Mutations in a minibinder against a DUF695 domain protein

The target is a DUF695 domain-containing protein from an Emticicia species.

Target sequence: MTDKSIVAIIPYNPTEVWVFENGKPTELTTIEMDKIERLLEAYIREYNVPQLKRYNQWNEAFPKEHYKKEKFIIDLKRYKRQYVAIINAKGEKEVWINCFCSNPKYWEKYIVEVLDGGNCYFNLKINLTKDTYYDLMVN

Starting binder sequence: VDLHDIDPAELDWRDEDGVDRAVVEDDDGVPWIAIRRADPDDPDPVPVLVFIRLGRPLSPEKQARLDKILARLR

Folding the sequences together gives this model.
């Protein structure tokens, strides 16, 4: 069951939501939201593998710098998510997932957008019809 | 500090090219540009919609995202 304390649905509106150029608004079922979380966990796990290697390599090469692990890898337990869902031109369901580790008061109603704030802010798109993802952007 | 704890009413907003912009400094002294819709006559005012870190150019991907946001806000 999706935890509403960390997930918010932001309705698609083409005048206020810039992440999709074309699409029709759609609803997400509980089953679809559970699937999104499973896929997100799997995709971030994949992302973290090379990031952990980078962390180890940087600390090995520059041990006096004391690089922090949380600057390299993402621990989803520390993030809230916003979902924006559409039906695309091919009739496939897509969702934009916007993740952040901050706690803005308006996060349940308005998109949280911080550019160049580090891996505290990242987003991606999932095609729920094809079980694929794209446009992973770590800010 | 969490930039989102800043009260938008306390910022020095300037209307530039159809959007409101203000400079704000976080607790670490890092400067940011805050952006919001230029006409906030709405009885439920929209908070700061975008924060952009100052002091270095955005990557092409982030700049493209910002361009889309600005087009929607005008």

Every structure and change in binding described here is a computational prediction, not an observation.

1. With I52→L in the binder's fourth strand and R72→M in its helix, computed binding goes down relative to the starting design, which remains the incumbent. Leucine meets target L115 much as isoleucine does. Methionine stays against target W18 and trades T15 for E16 and V17, but cannot supply the arginine's hydrogen bond to the backbone of target P14. That lost bond is a plausible cause, although the two mutations are not separated.

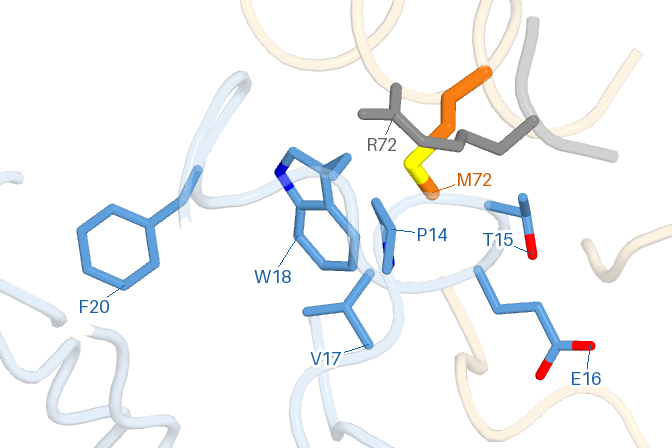
R72→M near target P14 to W18, with the old side chain in gray, the new one in orange and target residues in blue. Each close-up shows one of several predicted models, with close polar atoms joined by dashes; the text goes by what most predictions agree on, which may be fewer bonds.

2. The variant carrying W32→Y, A38→R, D42→P and I52→V is a better predicted binder and becomes the incumbent. In the third strand, the smaller aromatic ring lies against target G117 instead of V114. V52 only grazes target L115, while the binder's L58 gains contact with target D116. Loop positions 38 and 42 have no lasting contact before or after. Smaller side chains may let the binder settle more comfortably, but no single mutation can be credited.

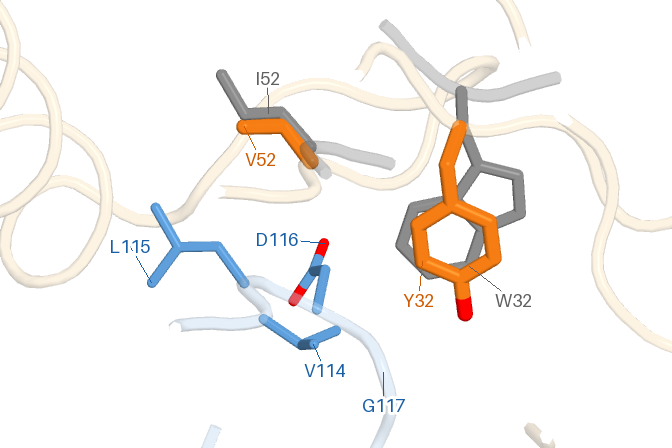
W32→Y and I52→V beside target V114, L115, D116 and G117.

3. L3→A, P8→Y and P47→K in the loops, together with R65→I in the helix, make the design a poorer predicted binder. A3 gives up target V114, Y8 adds contact with target K105, and K47 forms a salt bridge to target E16 while the backbone bond to I111 disappears. Isoleucine at 65 still touches target M137 but cannot replace the arginine's salt bridge to E113 or hydrogen bond to N123. These polar losses may outweigh the new loop contacts.

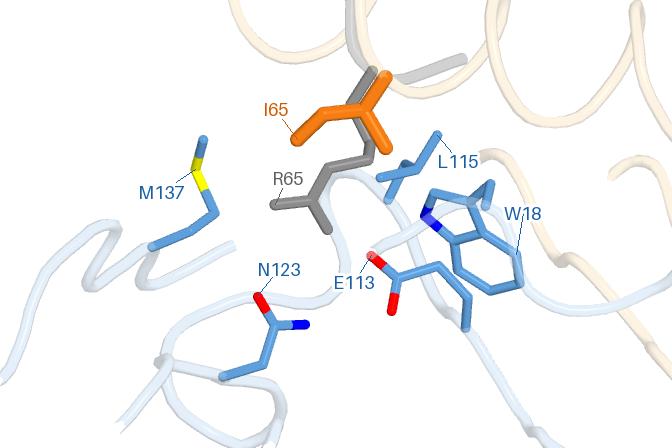
R65→I among target W18, E113, L115, N123 and M137.

4. Combining V50→N, R53→Y, L58→I and R72→Y sends computed binding sharply down. The variant cannot be placed reliably, so only the old contacts are informative. In the incumbent, fourth-strand V50 lies against target E113, R53 and loop residue L58 contact target L115 and D116, and helical R72 bonds to the backbone of target P14. Several parts of the interface are altered at once, and the damage cannot be apportioned.

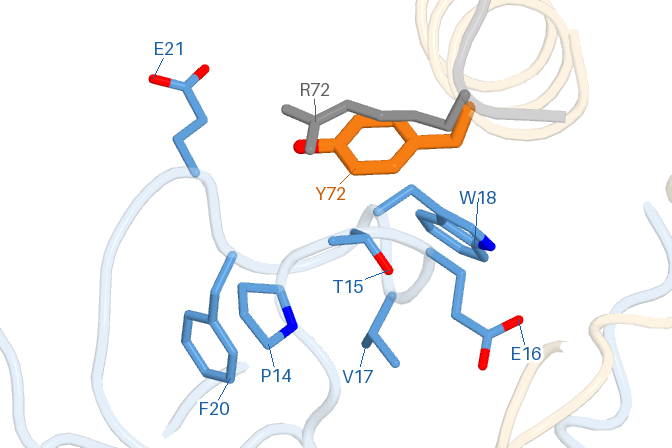
R72→Y near target P14, T15, E16, V17 and W18.

5. With D7→P, D12→E, I33→A and L49→D, the binder is predicted to bind better, and this variant takes over as incumbent. The first three positions make no persistent target contact. In the fourth strand, aspartate loses the leucine's contact with target Y106 and its backbone bonds to I111 and E113. Meanwhile, binder D2 bonds to the backbone of target N103, and P43 and P45 reach target Y110 and Y106. The local contacts do not explain the gain, which may reflect rearranged binder loops.

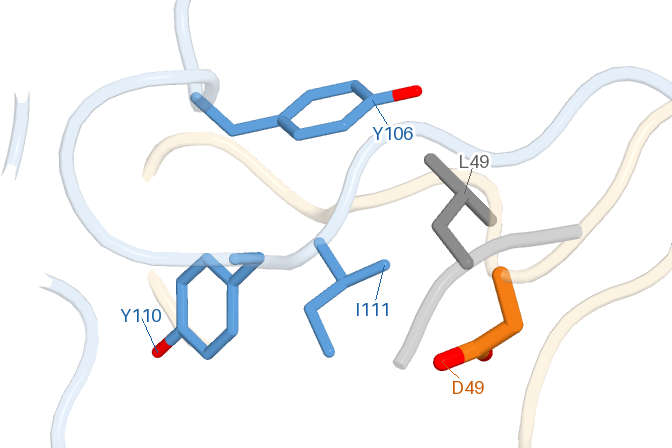
L49→D beside target Y106, Y110 and I111.

6. V50→M, with K62→W, K68→I and I69→D in the helix, yields a much poorer predicted binder. M50 loses target L115, and I68 loses target V17 and W18. Tryptophan at 62 spreads over target L115 and D116 but forfeits the lysine's salt bridge to D116. D69 hydrogen-bonds to target W18, yet places a negative charge close to E113. Both charge changes probably suit this acidic surface badly.

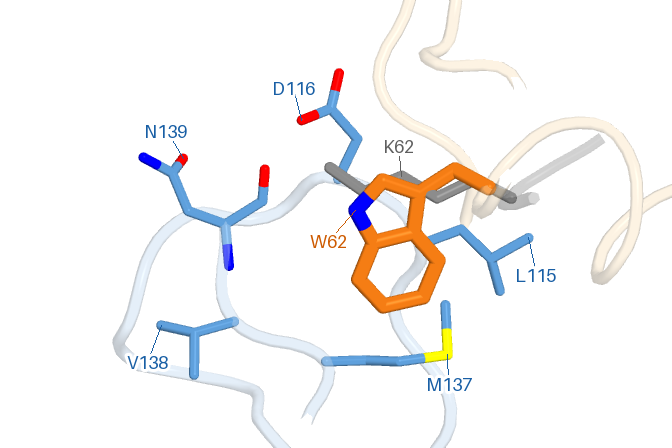
K62→W among target L115, D116, M137, V138 and N139.

7. Computed binding goes up with V48→P and I69→A, and the pair is carried forward in a new incumbent. Loop position 48 loses its backbone bond to target Y106, although proline may stiffen the approach to the fourth strand. In the helix, alanine retains target W18 and withdraws from E113, perhaps relieving crowding. Binder D2 now bonds to target S102 instead of N103, and both D2 and D5 rest against target P104. Either mutation could be responsible.

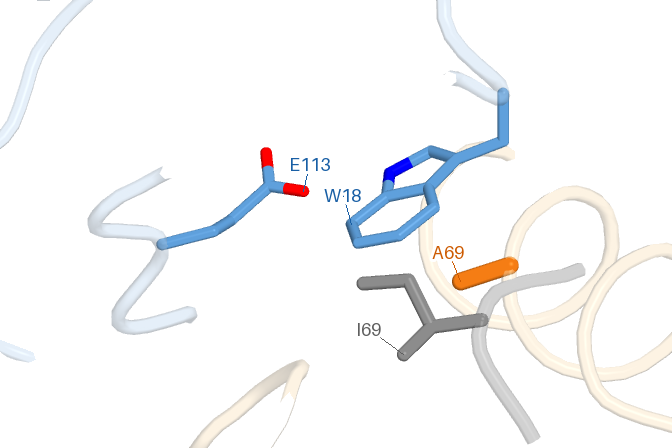
I69→A beside target W18 and E113.

8. The variant with V50→N, R53→D, R72→W and L73→W is predicted to bind far worse. No dependable complex emerges. Asparagine puts a polar group where strand residue V50 sits between target W18 and L115, and aspartate at 53 would bring like charge toward target D116. At the helix end, two bulky rings replace a leucine that skims target W18 and an arginine bonded to the backbone of target P14 and V17. Any of these could be disruptive.

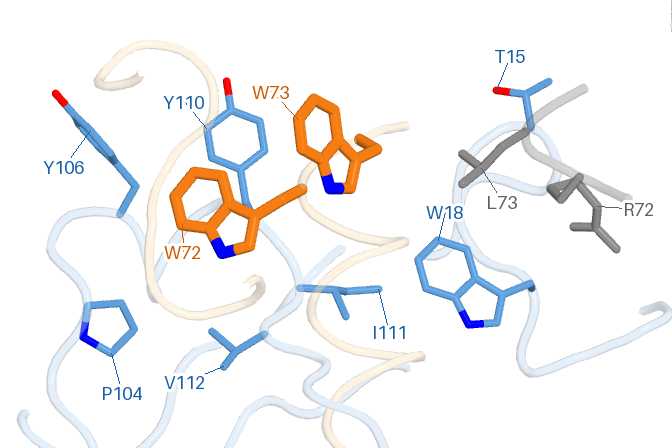
R72→W and L73→W laid onto the incumbent's pose, near target T15, W18, Y106 and Y110.

9. P47→L, F51→L, K62→L and R65→T lower computed binding greatly. Loop residue L47 hardly reaches target Y110, whereas strand residue L51 preserves the backbone bonds to target E113 and L115. The clearest losses are in the helix. L62 has neither the salt bridge to target D116 nor the bond to the N139 backbone, and short T65 touches only target L115, abandoning E113 and N123. Removing both positive charges is a likely cause, and a new salt bridge from binder R72 to target E113 does not rescue the variant.

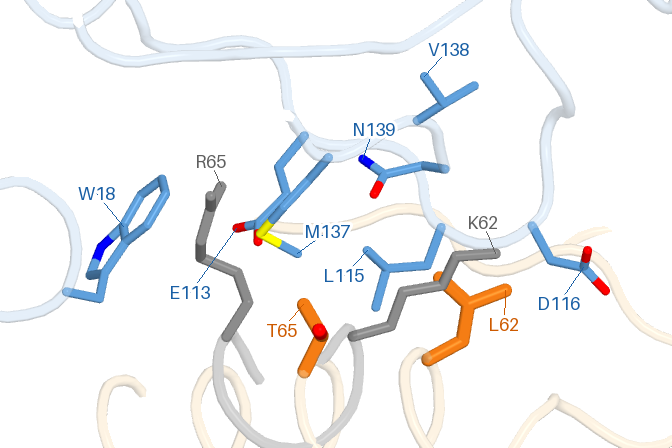
R65→T and K62→L near target E113, L115, D116, M137 and N139.

10. Introducing V52→A and L58→Y gives a far poorer predicted binder. Its position on the target is uncertain. In the incumbent, strand residue V52 touches target L115 and loop residue L58 touches target D116. Alanine may be too short to cover the leucine, or tyrosine too large for the space beside the aspartate.

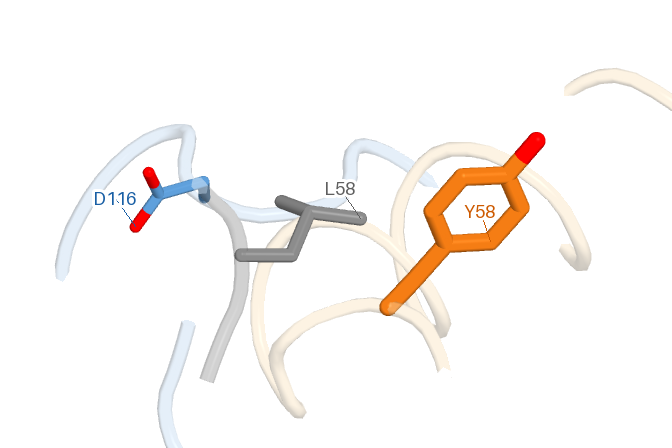
L58→Y laid onto the incumbent's pose, beside target D116.

11. With R53→Y, L58→Y, E61→Q and K68→Q, computed binding falls steeply. The binder shifts on the target. Y53 keeps the strand's backbone bond to target L115 and its contact with D116, but Y58 leaves D116. In the helix, Q61 loses target M137 and Q68 loses a marginal contact with W18. Tyrosine at 58 again accompanies a large decline, consistent with a poor fit, although removing positive charge near target D116 could also matter.

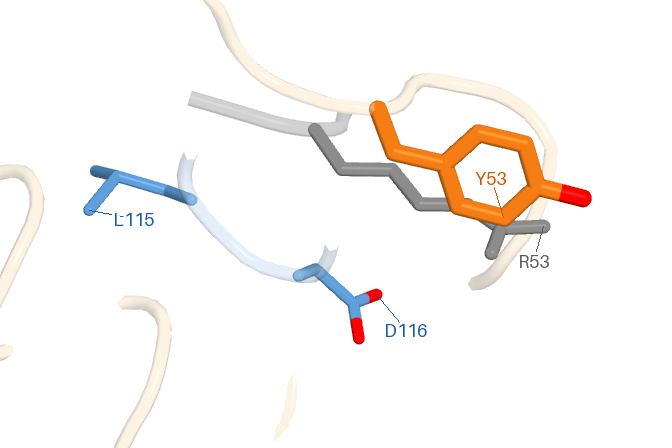
R53→Y beside target L115 and D116.

12. A variant bearing D2→E, F51→L, R56→H and K68→N is predicted to bind much worse. The longer E2 bonds to the target N103 backbone instead of S102, and binder D5 lets go of target P104 and K105. L51 retains its strand pairing and contact with target V114, while N68 has no lasting partner. In the loop after the strand, histidine reduces a salt bridge with target D116 to a hydrogen bond. Weaker charge pairing and a looser N-terminus may both contribute.

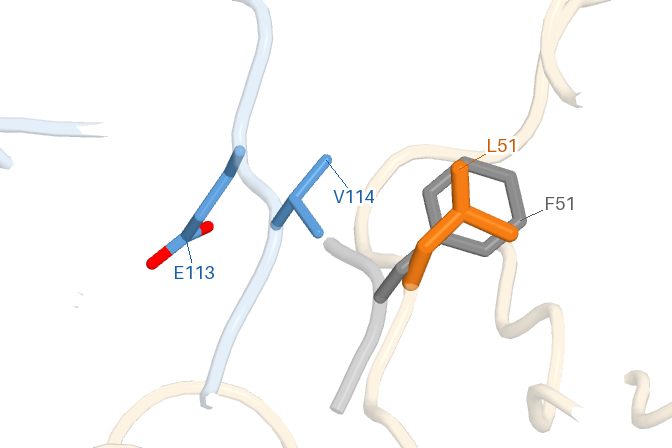
F51→L beside target E113 and V114.

13. The helix mutations R65→F and L73→R produce a large drop in computed binding. Phenylalanine keeps the arginine's contacts with target V19, L115 and M137 and adds W18 and W96, but cannot form the salt bridge to E113 or the hydrogen bond to N123. R73 loses only a faint contact with target W18. The comparison suggests that broader hydrophobic contact is no substitute for the arginine's polar tip.

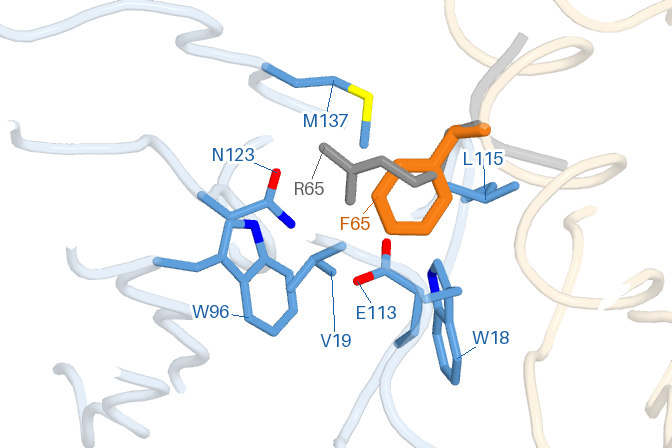
R65→F among target W18, V19, W96, E113, L115, N123 and M137.

14. K62→R and R65→P, both in the helix, leave the design a much poorer predicted binder. R62 retains the positive charge but not the salt bridge to target D116, and its hydrogen bond moves from the backbone of target N139 to that of V138. P65 touches only target M137. Besides removing the links to target E113 and N123, proline probably distorts the helix.

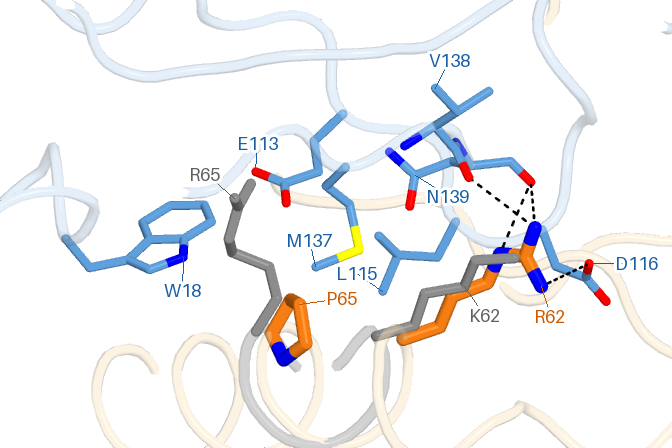
K62→R and R65→P near target E113, L115, D116, M137, V138 and N139.

15. Computed binding goes down markedly with Y32→T, F51→M, L58→I and L66→M. No trustworthy arrangement of the complex results. In the incumbent, the strand aromatics Y32 and F51 both lie against target V114, loop residue L58 meets target D116, and helical L66 meets target L115. Losing both rings may strip the cover from V114, while the other two mutations preserve hydrophobicity but alter shape.

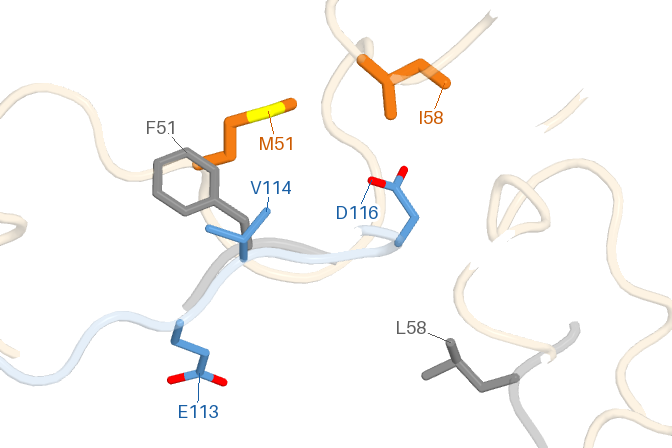
F51→M and L58→I near target E113, V114 and D116.

16. The combination D15→E, Y32→W, R38→K and D49→E is predicted to bind far worse. Despite the conservative chemistry, the binding mode is left unresolved. In the incumbent, positions 15 and 38 have no regular target partner, Y32 contacts target V114, and D49 contacts target W18. Larger side chains at those two strand positions might cause crowding, but the starting design accommodates W32, and the contacts offer no firm explanation.

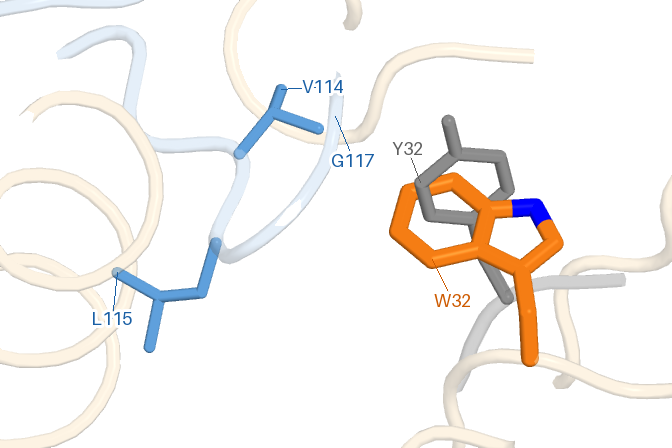
Y32→W laid onto the incumbent's pose, beside target V114, L115 and G117.

17. D2→T and R53→Y together make a considerably poorer predicted binder. Near the N-terminus, threonine loses target S102 and P104, and binder D5 also releases P104 and its bond to the K105 backbone. In the strand, Y53 keeps its bond to target L115 and extends over V114 and G117, while binder Y32 loses V114. The added aromatic contact may simply displace an existing one, at the cost of a positive charge near target D116.

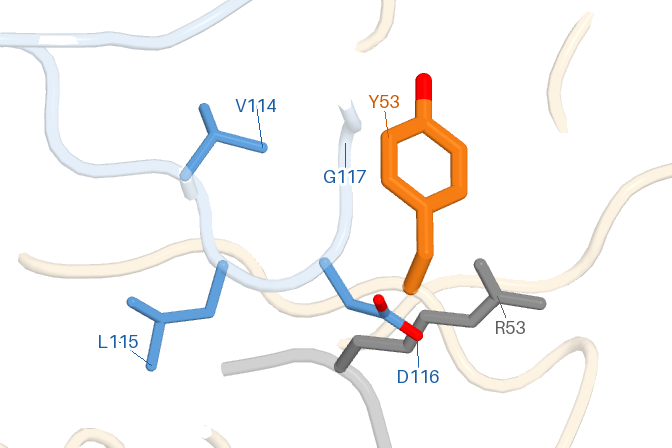
R53→Y among target V114, L115, D116 and G117.

18. With P43→D, V50→I, L54→P and A69→I, computed binding drops substantially. Positions 43 and 54, both in loops, stay clear of the target. Strand residue I50 exchanges target W18 for E113, helical I69 also meets E113, and binder R56 loses its salt bridge to target D116. The two larger side chains may crowd the space between strand and helix, although P54 could equally reshape the loop carrying R56.

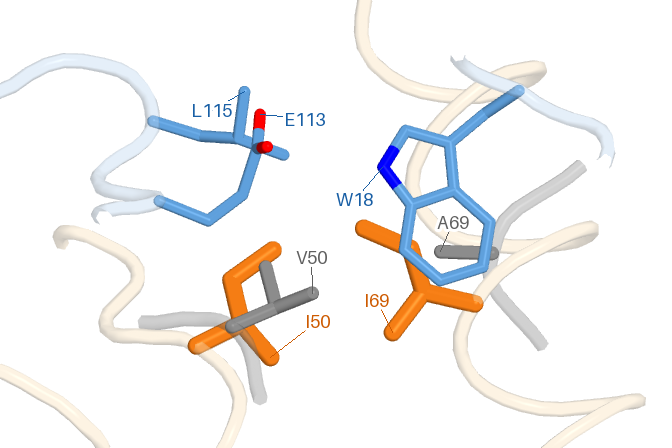
V50→I and A69→I beside target W18, E113 and L115.

The best design is variant 7, which accumulates the mutations of variants 2, 5 and 7 and is predicted to bind far better than the starting design, with a confidently modelled interface.

Final binder sequence: VDLHDIPPAELEWRDEDGVDRAVVEDDDGVPYAAIRRRDPDPPDPVPPDVFVRLGRPLSPEKQARLDKALARLR

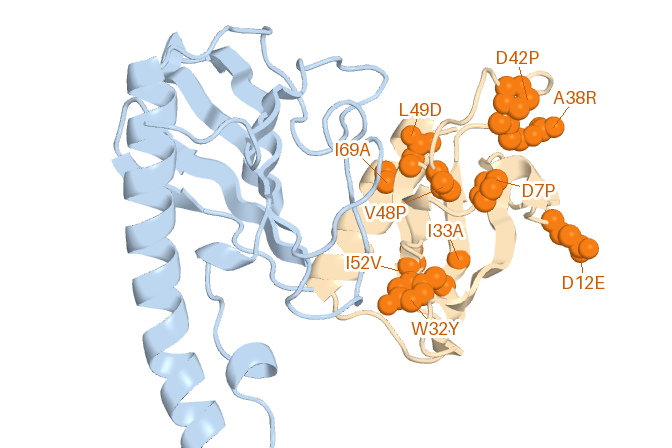
The final complex, with the target in pale blue, the binder in pale orange and side chains that differ from the start as orange spheres.

The predictions favor a binder whose fourth strand pairs with target E113 to L115 through the backbones of F51 and R53, with Y32 and F51 covering target V114 and V50, V52 and L66 surrounding target L115. They favor positive side chains facing the target's acids: R65 for E113 and neighboring N123, and K62 and R56 for D116, which R53 and L58 also touch. Beside target W18 they favor compact residues at 50 and 69, with R72 reaching the backbone of target P14 and V17. Binder D2 and D5 hold the target loop from S102 to K105.

The predictions weigh against neutralizing R65 or K62, placing acids near target E113 or D116, enlarging positions 50 and 69, and replacing R53, L58 or R72, even where an aromatic ring offers more contact. Because every variant combines mutations, these preferences are inferred from recurring patterns rather than established for individual residues.